Interviewer: What is the target?

Designer: It is uL6, a protein of the large ribosomal subunit, from Chlorobium phaeobacteroides. The site comprises a stretch of beta strand, an adjoining loop and a nearby helix. All structures and outcomes here are computed predictions, not assay measurements.

Interviewer: The binder is a nanobody, numbered sequentially rather than by an antibody scheme.

The target sequence is: MSRIGKMPIKLAEQAKIEIKDNVISVSGPKGNLEQRLVPEVTVDIADGQVAVTRIDDSKRSRAMHGLYRMLISNMLEGVTSGFSKKLLINGVGFRAEKKAEFLALTLGYSHMIYFKAPEEIAIECPDPTSIVVSGIDKALVGQVAAKIRSFRKPEPYRGKGIRYSDEFVRRKEGKTAGK

The starting nanobody is: EVQLVESGGGLVQPGGSLRLSCAASGRTSSLSGMAWFRQAPGQEREFVAGINWRLGVILYADSVRGRFTNSRDNSKNTLYLQMNSLRAEDTAVYYCAAARAEENTLVVKEEDLDYWGQGTLVTVSS

A model of the two together, with the target as the first chain:
Amino acid sequence: MSRIGKMPIKLAEQAKIEIKDNVISVSGPKGNLEQRLVPEVTVDIADGQVAVTRIDDSKRSRAMHGLYRMLISNMLEGVTSGFSKKLLINGVGFRAEKKAEFLALTLGYSHMIYFKAPEEIAIECPDPTSIVVSGIDKALVGQVAAKIRSFRKPEPYRGKGIRYSDEFVRRKEGKTAGK
Amino acid sequence: EVQLVESGGGLVQPGGSLRLSCAASGRTSSLSGMAWFRQAPGQEREFVAGINWRLGVILYADSVRGRFTNSRDNSKNTLYLQMNSLRAEDTAVYYCAAARAEENTLVVKEEDLDYWGQGTLVTVSS
Repeated sequence: MSRIGKMPIKLAEQAKIEIKDNVISVSGPKGNLEQRLVPEVTVDIADGQVAVTRIDDSKRSRAMHGLYRMLISNMLEGVTSGFSKKLLINGVGFRAEKKAEFLALTLGYSHMIYFKAPEEIAIECPDPTSIVVSGIDKALVGQVAAKIRSFRKPEPYRGKGIRYSDEFVRRKEGKTAGK
Repeated sequence: EVQLVESGGGLVQPGGSLRLSCAASGRTSSLSGMAWFRQAPGQEREFVAGINWRLGVILYADSVRGRFTNSRDNSKNTLYLQMNSLRAEDTAVYYCAAARAEENTLVVKEEDLDYWGQGTLVTVSS
């Protein structure tokens, strides 16, 4: 069984990675990220490539191998290109506005929501119905975007609410005419 | 257990200002959010303002937006409500309420709040 299941990750010219005291440190033009290693994987850096190897073929080691390959790849992309998610708002009178450190949301409730993202995350509103969540930590970008969407998830039929820009809100969800 | 004690209520003229405080004590590390509700005579209790620090949100009822400011002092486990431009319609008993961390709620509904104070009376009268 191969303990190197995939090709090495290419290290972009503007990215720097090092391992010290069981911590992976990745740096680039957009910032720096760190990740603690687990015993099930070994990371080798040579000739502008990063190789992730599992110590054995146990279920845990296979899971950690896949996870860490993905984490390191995302860290390298994050510190060079960054990640973003775009959210779209549907509904009459629904809107978003960036006010100082808060995202102010009008979502058809009898109250407004003022959301403050973690410092590592930037939020922009290019227009009143669009929200862009960006940062170098892919997982955190996703978590913040999901949290914003959760303030009013899209309705199955009418589509009112907050959705990802690449999300289809199925018109037929929960209303199949072929009863 | 968590205990909530409101203070700062009183009589104030229309257009005046008042600052309410809610001190939380006991197992406060178990809380995810706190809120102010109010009840005028003959009315249902209604949401005024809330903070859920686990979700990173601050919320205001439309009736108080722009006039009231909700804030929290983490070091003292105290929730504040700064009330400006007070109107006769703001006359009510103001209640502090809190939600447990397991209840990942916006703190806008009474059913989502686990702990309640006894209330403090605010009267806006000329």

How do they meet?

Designer: Nanobody residues G56, I58, Y60 and D62 form backbone hydrogen bonds with target K116, Y114, M112 and S110, respectively, like an added strand. In CDR2, L55 rests against target K147, V57 against I113, F115 and F151, I58 against F102, and L59 against I113. From CDR3, L106 meets target F151 and V108 meets H111.

Interviewer: If we introduce L55W/I58R into the nanobody, should we expect an improvement?

Designer: No, expect a large decline. The model cannot place this variant reliably. Tryptophan adds bulk beside target K147, and arginine brings charge where isoleucine covered the F102 ring. Either could be responsible.

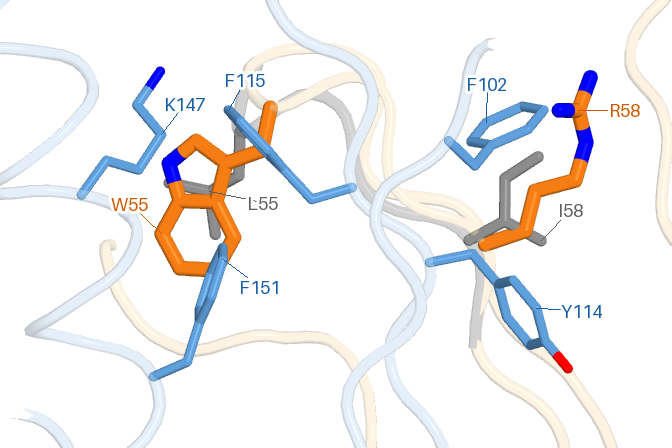
Nanobody L55W/I58R, overlaid on the starting pose near target F102, Y114 and K147, with old side chains gray, new ones orange and target residues blue. In every panel, a dashed line is a polar contact in that particular model; only those that persist from model to model count as bonds in the text.

Interviewer: Does L55M/L59I hurt binding?

Designer: No, it is predicted to help, and becomes the current lead. Methionine at 55 trades target K147 for F151, while isoleucine at 59 keeps I113 and adds H111. Beta-branched side chains suit strands, which may contribute, but the substitutions are not tested separately.

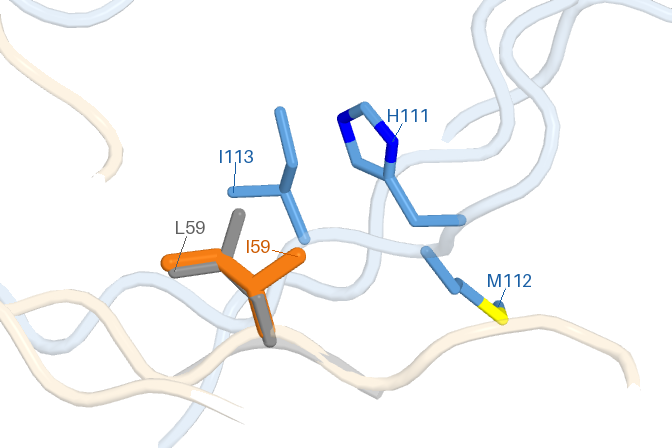
Nanobody L59I beside target H111, M112 and I113.

Interviewer: True or false: V57T/I59F/L106Y would cost the current lead some binding.

Designer: True, the predicted loss is large, with no dependable pose. Threonine brings a hydroxyl to the nonpolar patch of target I113, F115 and F151. The new rings at 59 and 106 may also crowd H111 and F151, where smaller side chains fitted.

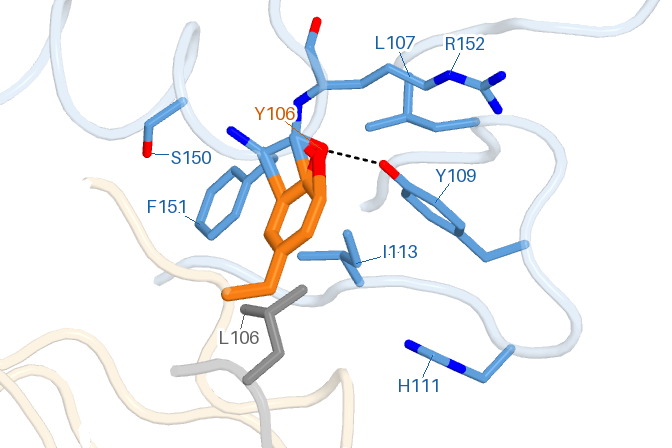
Nanobody L106Y near target Y109, I113 and F151.

Interviewer: Should we expect M55D/I58W/I59Q to improve the binder?

Designer: No, expect no meaningful change, so the current lead stays. Aspartate leaves target F151 for a salt bridge with K147. Tryptophan retains the F102 contact and Y114 backbone bond, and glutamine hydrogen-bonds to H111 but gives up I113. Nanobody T105 gains target K147 and L106 gains I113, while V57 loses I113 and F115. Gains and losses may cancel.

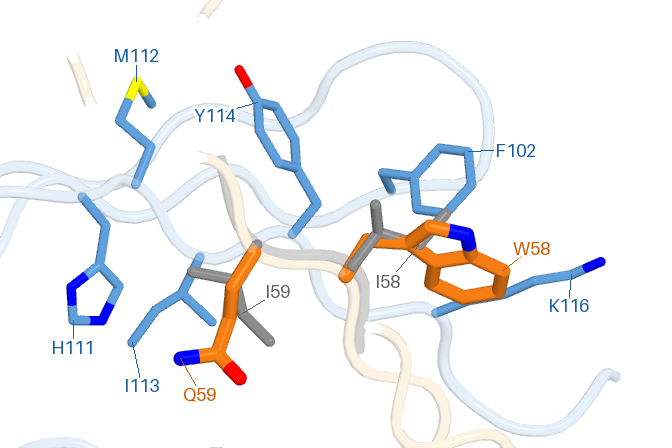
Nanobody I58W/I59Q near target F102, H111 and Y114.

Interviewer: Does R54E/I58G/I59W weaken binding?

Designer: Yes, severely, in the prediction, and no credible pose emerges. Nanobody R54 only grazed target K147. Glycine removes the side chain covering F102 and may loosen the strand, while tryptophan may be too large beside H111 and I113.

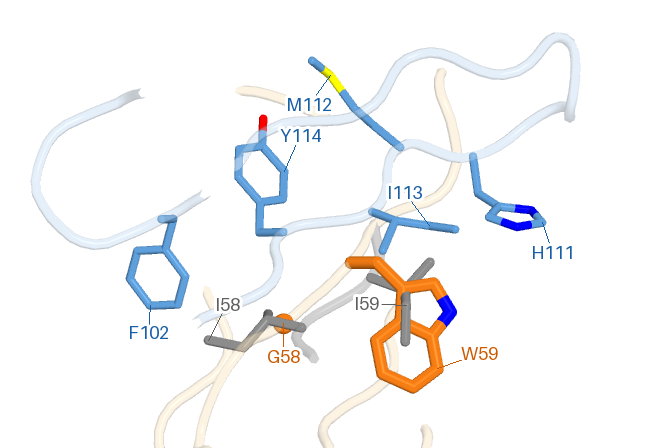
Nanobody I58G/I59W, overlaid on the current lead's pose near target F102, H111 and I113.

Interviewer: True or false: G56P/V57A would sacrifice some binding.

Designer: True, much predicted binding is lost. Proline keeps the backbone bond to target K116, but alanine holds only F151, losing valine's contacts with I113 and F115. Thinner packing or proline's rigidity could explain it.

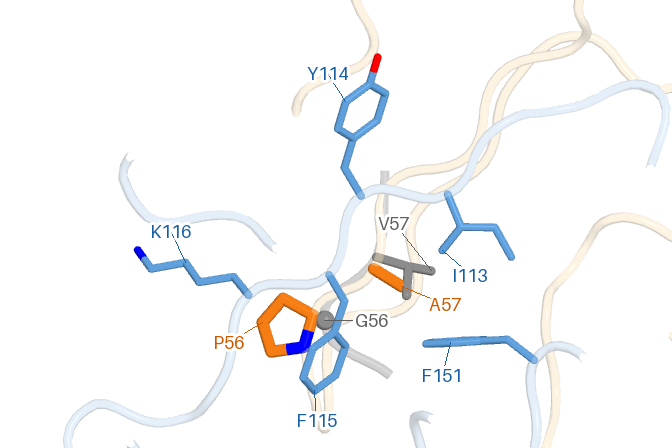
Nanobody G56P/V57A near target I113, F115, K116 and F151.

Interviewer: If we introduce I58L/L106K, should the binder improve?

Designer: No, expect about the same binding, and the current lead remains. Leucine preserves isoleucine's contacts with target F102 and Y114. Lysine at 106 leaves F151 and finds no lasting partner, while nanobody M55 picks up K147. The contact from 106 thus seems dispensable here.

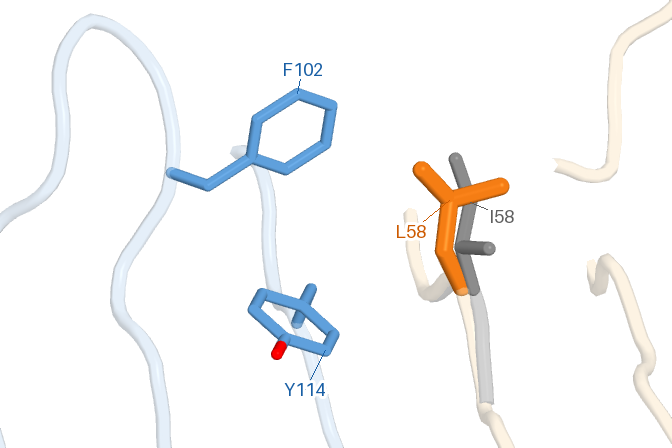
Nanobody I58L beside target F102 and Y114.

Interviewer: Does G56D/I59T/N104R hurt?

Designer: Yes, predicted binding falls. Aspartate keeps the backbone bond to target K116 without forming a salt bridge. Threonine still meets H111 and I113, though it is more polar than isoleucine. Neither residue at 104 holds the target steadily, and target I113 exchanges nanobody V57 for L106. No single cause stands out.

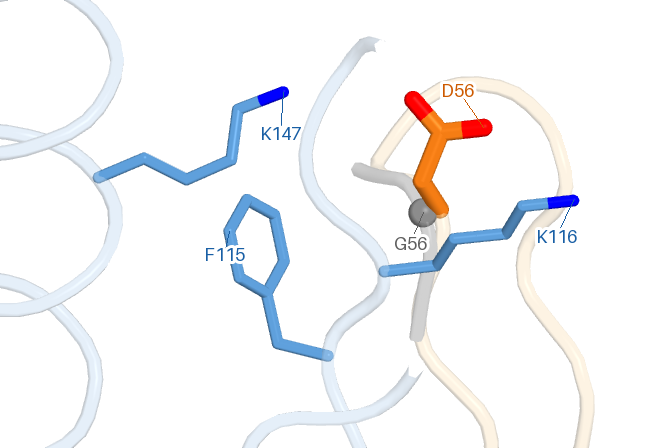
Nanobody G56D near target F115, K116 and K147.

Interviewer: True or false: G56Y/L106F would cost some binding.

Designer: True, a great deal is predicted to go. Tyrosine keeps the bond to target K116 and adds F115, while phenylalanine extends from F151 to Y109 and I113. However, nanobody D62 loses its packing and backbone bond with S110. The added bulk may pry that end of the pairing open.

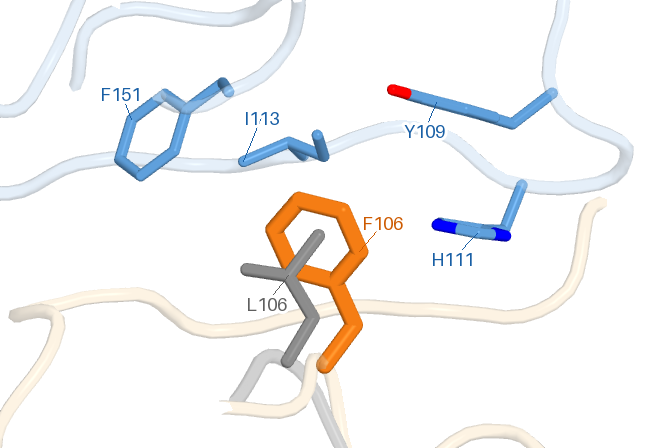
Nanobody L106F among target Y109, H111, I113 and F151.

Interviewer: Should we expect G56F/N104R to bring an improvement?

Designer: No, expect a decline. Phenylalanine adds packing on target F115 and retains the K116 bond, and position 104 again has no stable partner. The contacts do not explain the drop. Perhaps position 56 needs a backbone shape that glycine adopts most easily, though N104R could contribute.

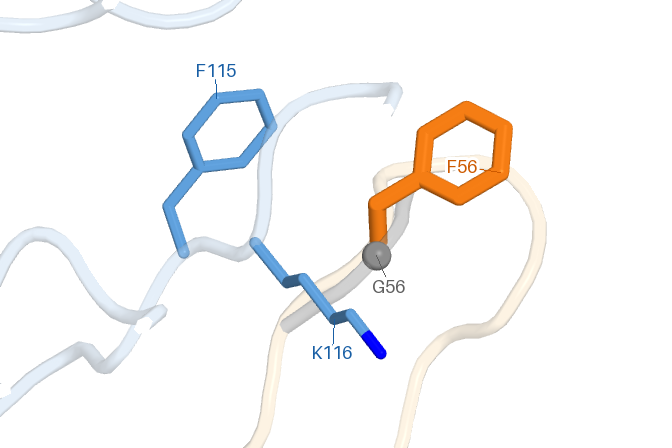
Nanobody G56F beside target F115 and K116.

Interviewer: Does M55E/I58Y/I59V hurt binding?

Designer: No, it is predicted to help, and all three substitutions pass into the current lead. Glutamate leaves target F151 to form a salt bridge with K147. Tyrosine sets a ring against F102 and keeps the Y114 backbone bond. Valine retains H111 but drops I113, and nanobody V57 loses I113 and F115. Charge pairing and aromatic packing may outweigh those losses, although the similar M55D/I58W/I59Q made no predicted difference, so the exact fit seems to matter.

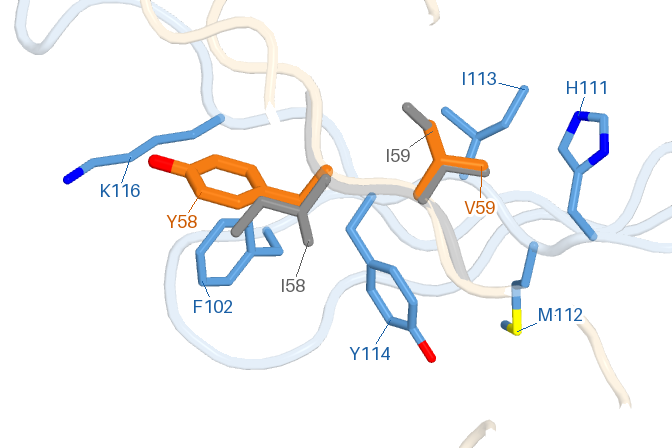
Nanobody I58Y/I59V near target F102, H111, I113 and Y114.

Interviewer: True or false: E55L/G56E would give up some binding.

Designer: True, the modelled loss is large. Leucine touches target K147 but cannot form the salt bridge, and glutamate at 56 merely keeps the K116 backbone bond. Nanobody V57 regains I113 and F115, apparently without making up for the lost charge pair or glycine.

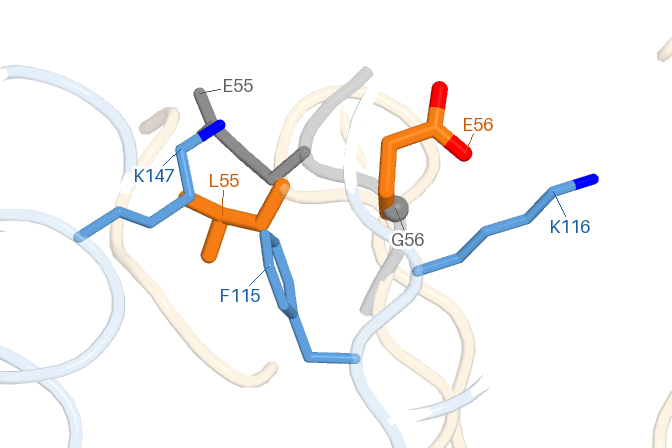
Nanobody E55L/G56E near target F115, K116 and K147.

Interviewer: If we introduce G56L/V59H, should we expect better binding?

Designer: No, expect a steep decline, with no trustworthy pose. Leucine replaces the glycine bonded to target K116, and histidine puts a polar ring where valine met H111. Either might disturb the strand pairing.

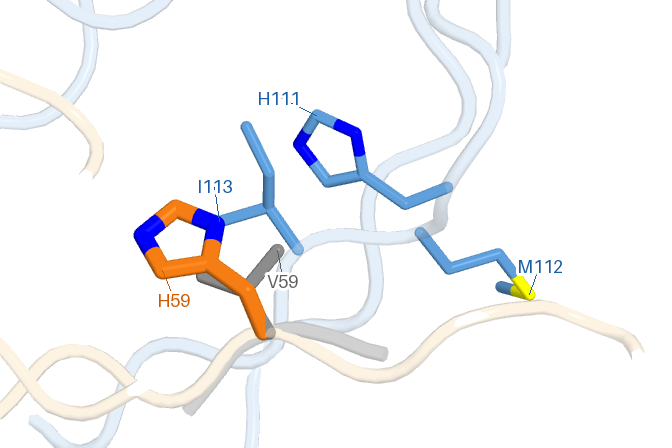
Nanobody V59H near target H111, M112 and I113.

Interviewer: Does G56I/V59L damage binding?

Designer: Yes, the predicted damage is large. Isoleucine keeps the target K116 bond and also packs there, while leucine retains H111. Nanobody E55 even adds packing on K147, and N104 hydrogen-bonds to it. These contacts do not account for the decline, but losing glycine is again a plausible cause.

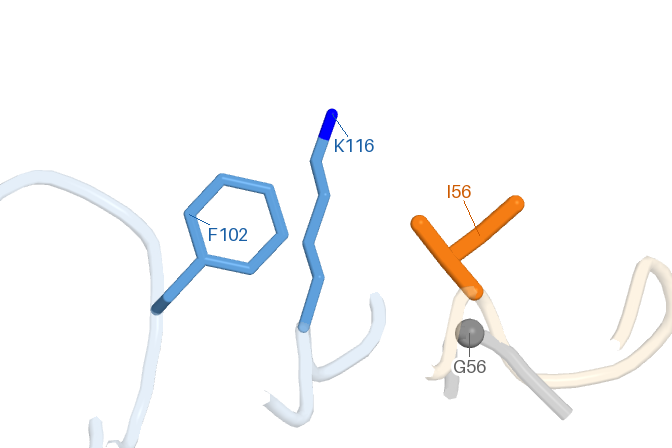
Nanobody G56I near target F102 and K116.

Interviewer: True or false: E55N/Y58R/V59I would cost some binding.

Designer: True, predicted binding drops sharply, and the pose is unresolved. Asparagine lacks the charge to pair with target K147, and arginine replaces the ring against F102. Isoleucine at 59, beside H111, served in an earlier lead, making it the least likely cause.

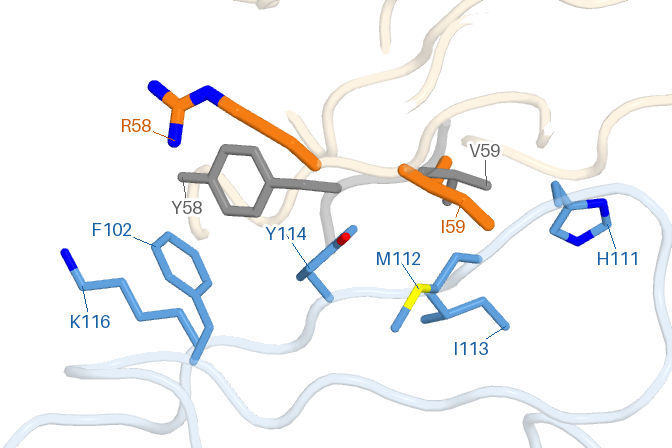
Nanobody Y58R/V59I, overlaid on the current lead's pose near target F102, H111 and Y114.

Interviewer: Which design is best overall?

Designer: The one from the M55E/I58Y/I59V trial, which is L55E/I58Y/L59V relative to the start. It is predicted to be far better than the starting nanobody, with moderate confidence in its interface.

Its sequence is: EVQLVESGGGLVQPGGSLRLSCAASGRTSSLSGMAWFRQAPGQEREFVAGINWREGVYVYADSVRGRFTNSRDNSKNTLYLQMNSLRAEDTAVYYCAAARAEENTLVVKEEDLDYWGQGTLVTVSS

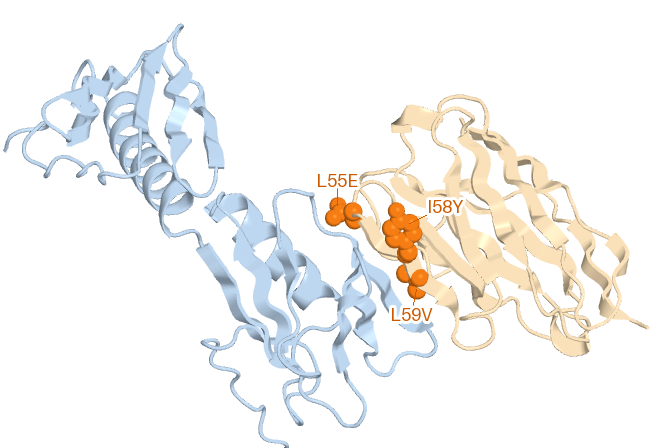
The final complex, with the target pale blue, the nanobody pale orange and side chains that differ from the start as orange spheres.

Interviewer: What does this target want from a binder?

Designer: The predictions favor backbone pairing from nanobody positions 56, 58, 60 and 62 to target K116, Y114, M112 and S110. Along that stretch, they favor glutamate at 55 for K147, glycine at 56, valine at 57 against F151, an aromatic or sizeable hydrophobic residue at 58 over F102, and compact valine or isoleucine at 59 beside H111. Framework Y60 and R65 cover target Y114 and M112. In CDR3, T105 hydrogen-bonds to K147, L106 meets I113 and F151, and V108 meets H111.

The predictions disfavor replacing G56, since every variant that does so fares worse, even with added contacts. Declines also accompany alanine or threonine at 57, arginine or glycine at 58, and rings at 59 or 106. Every trial combines substitutions, so these preferences remain inferences.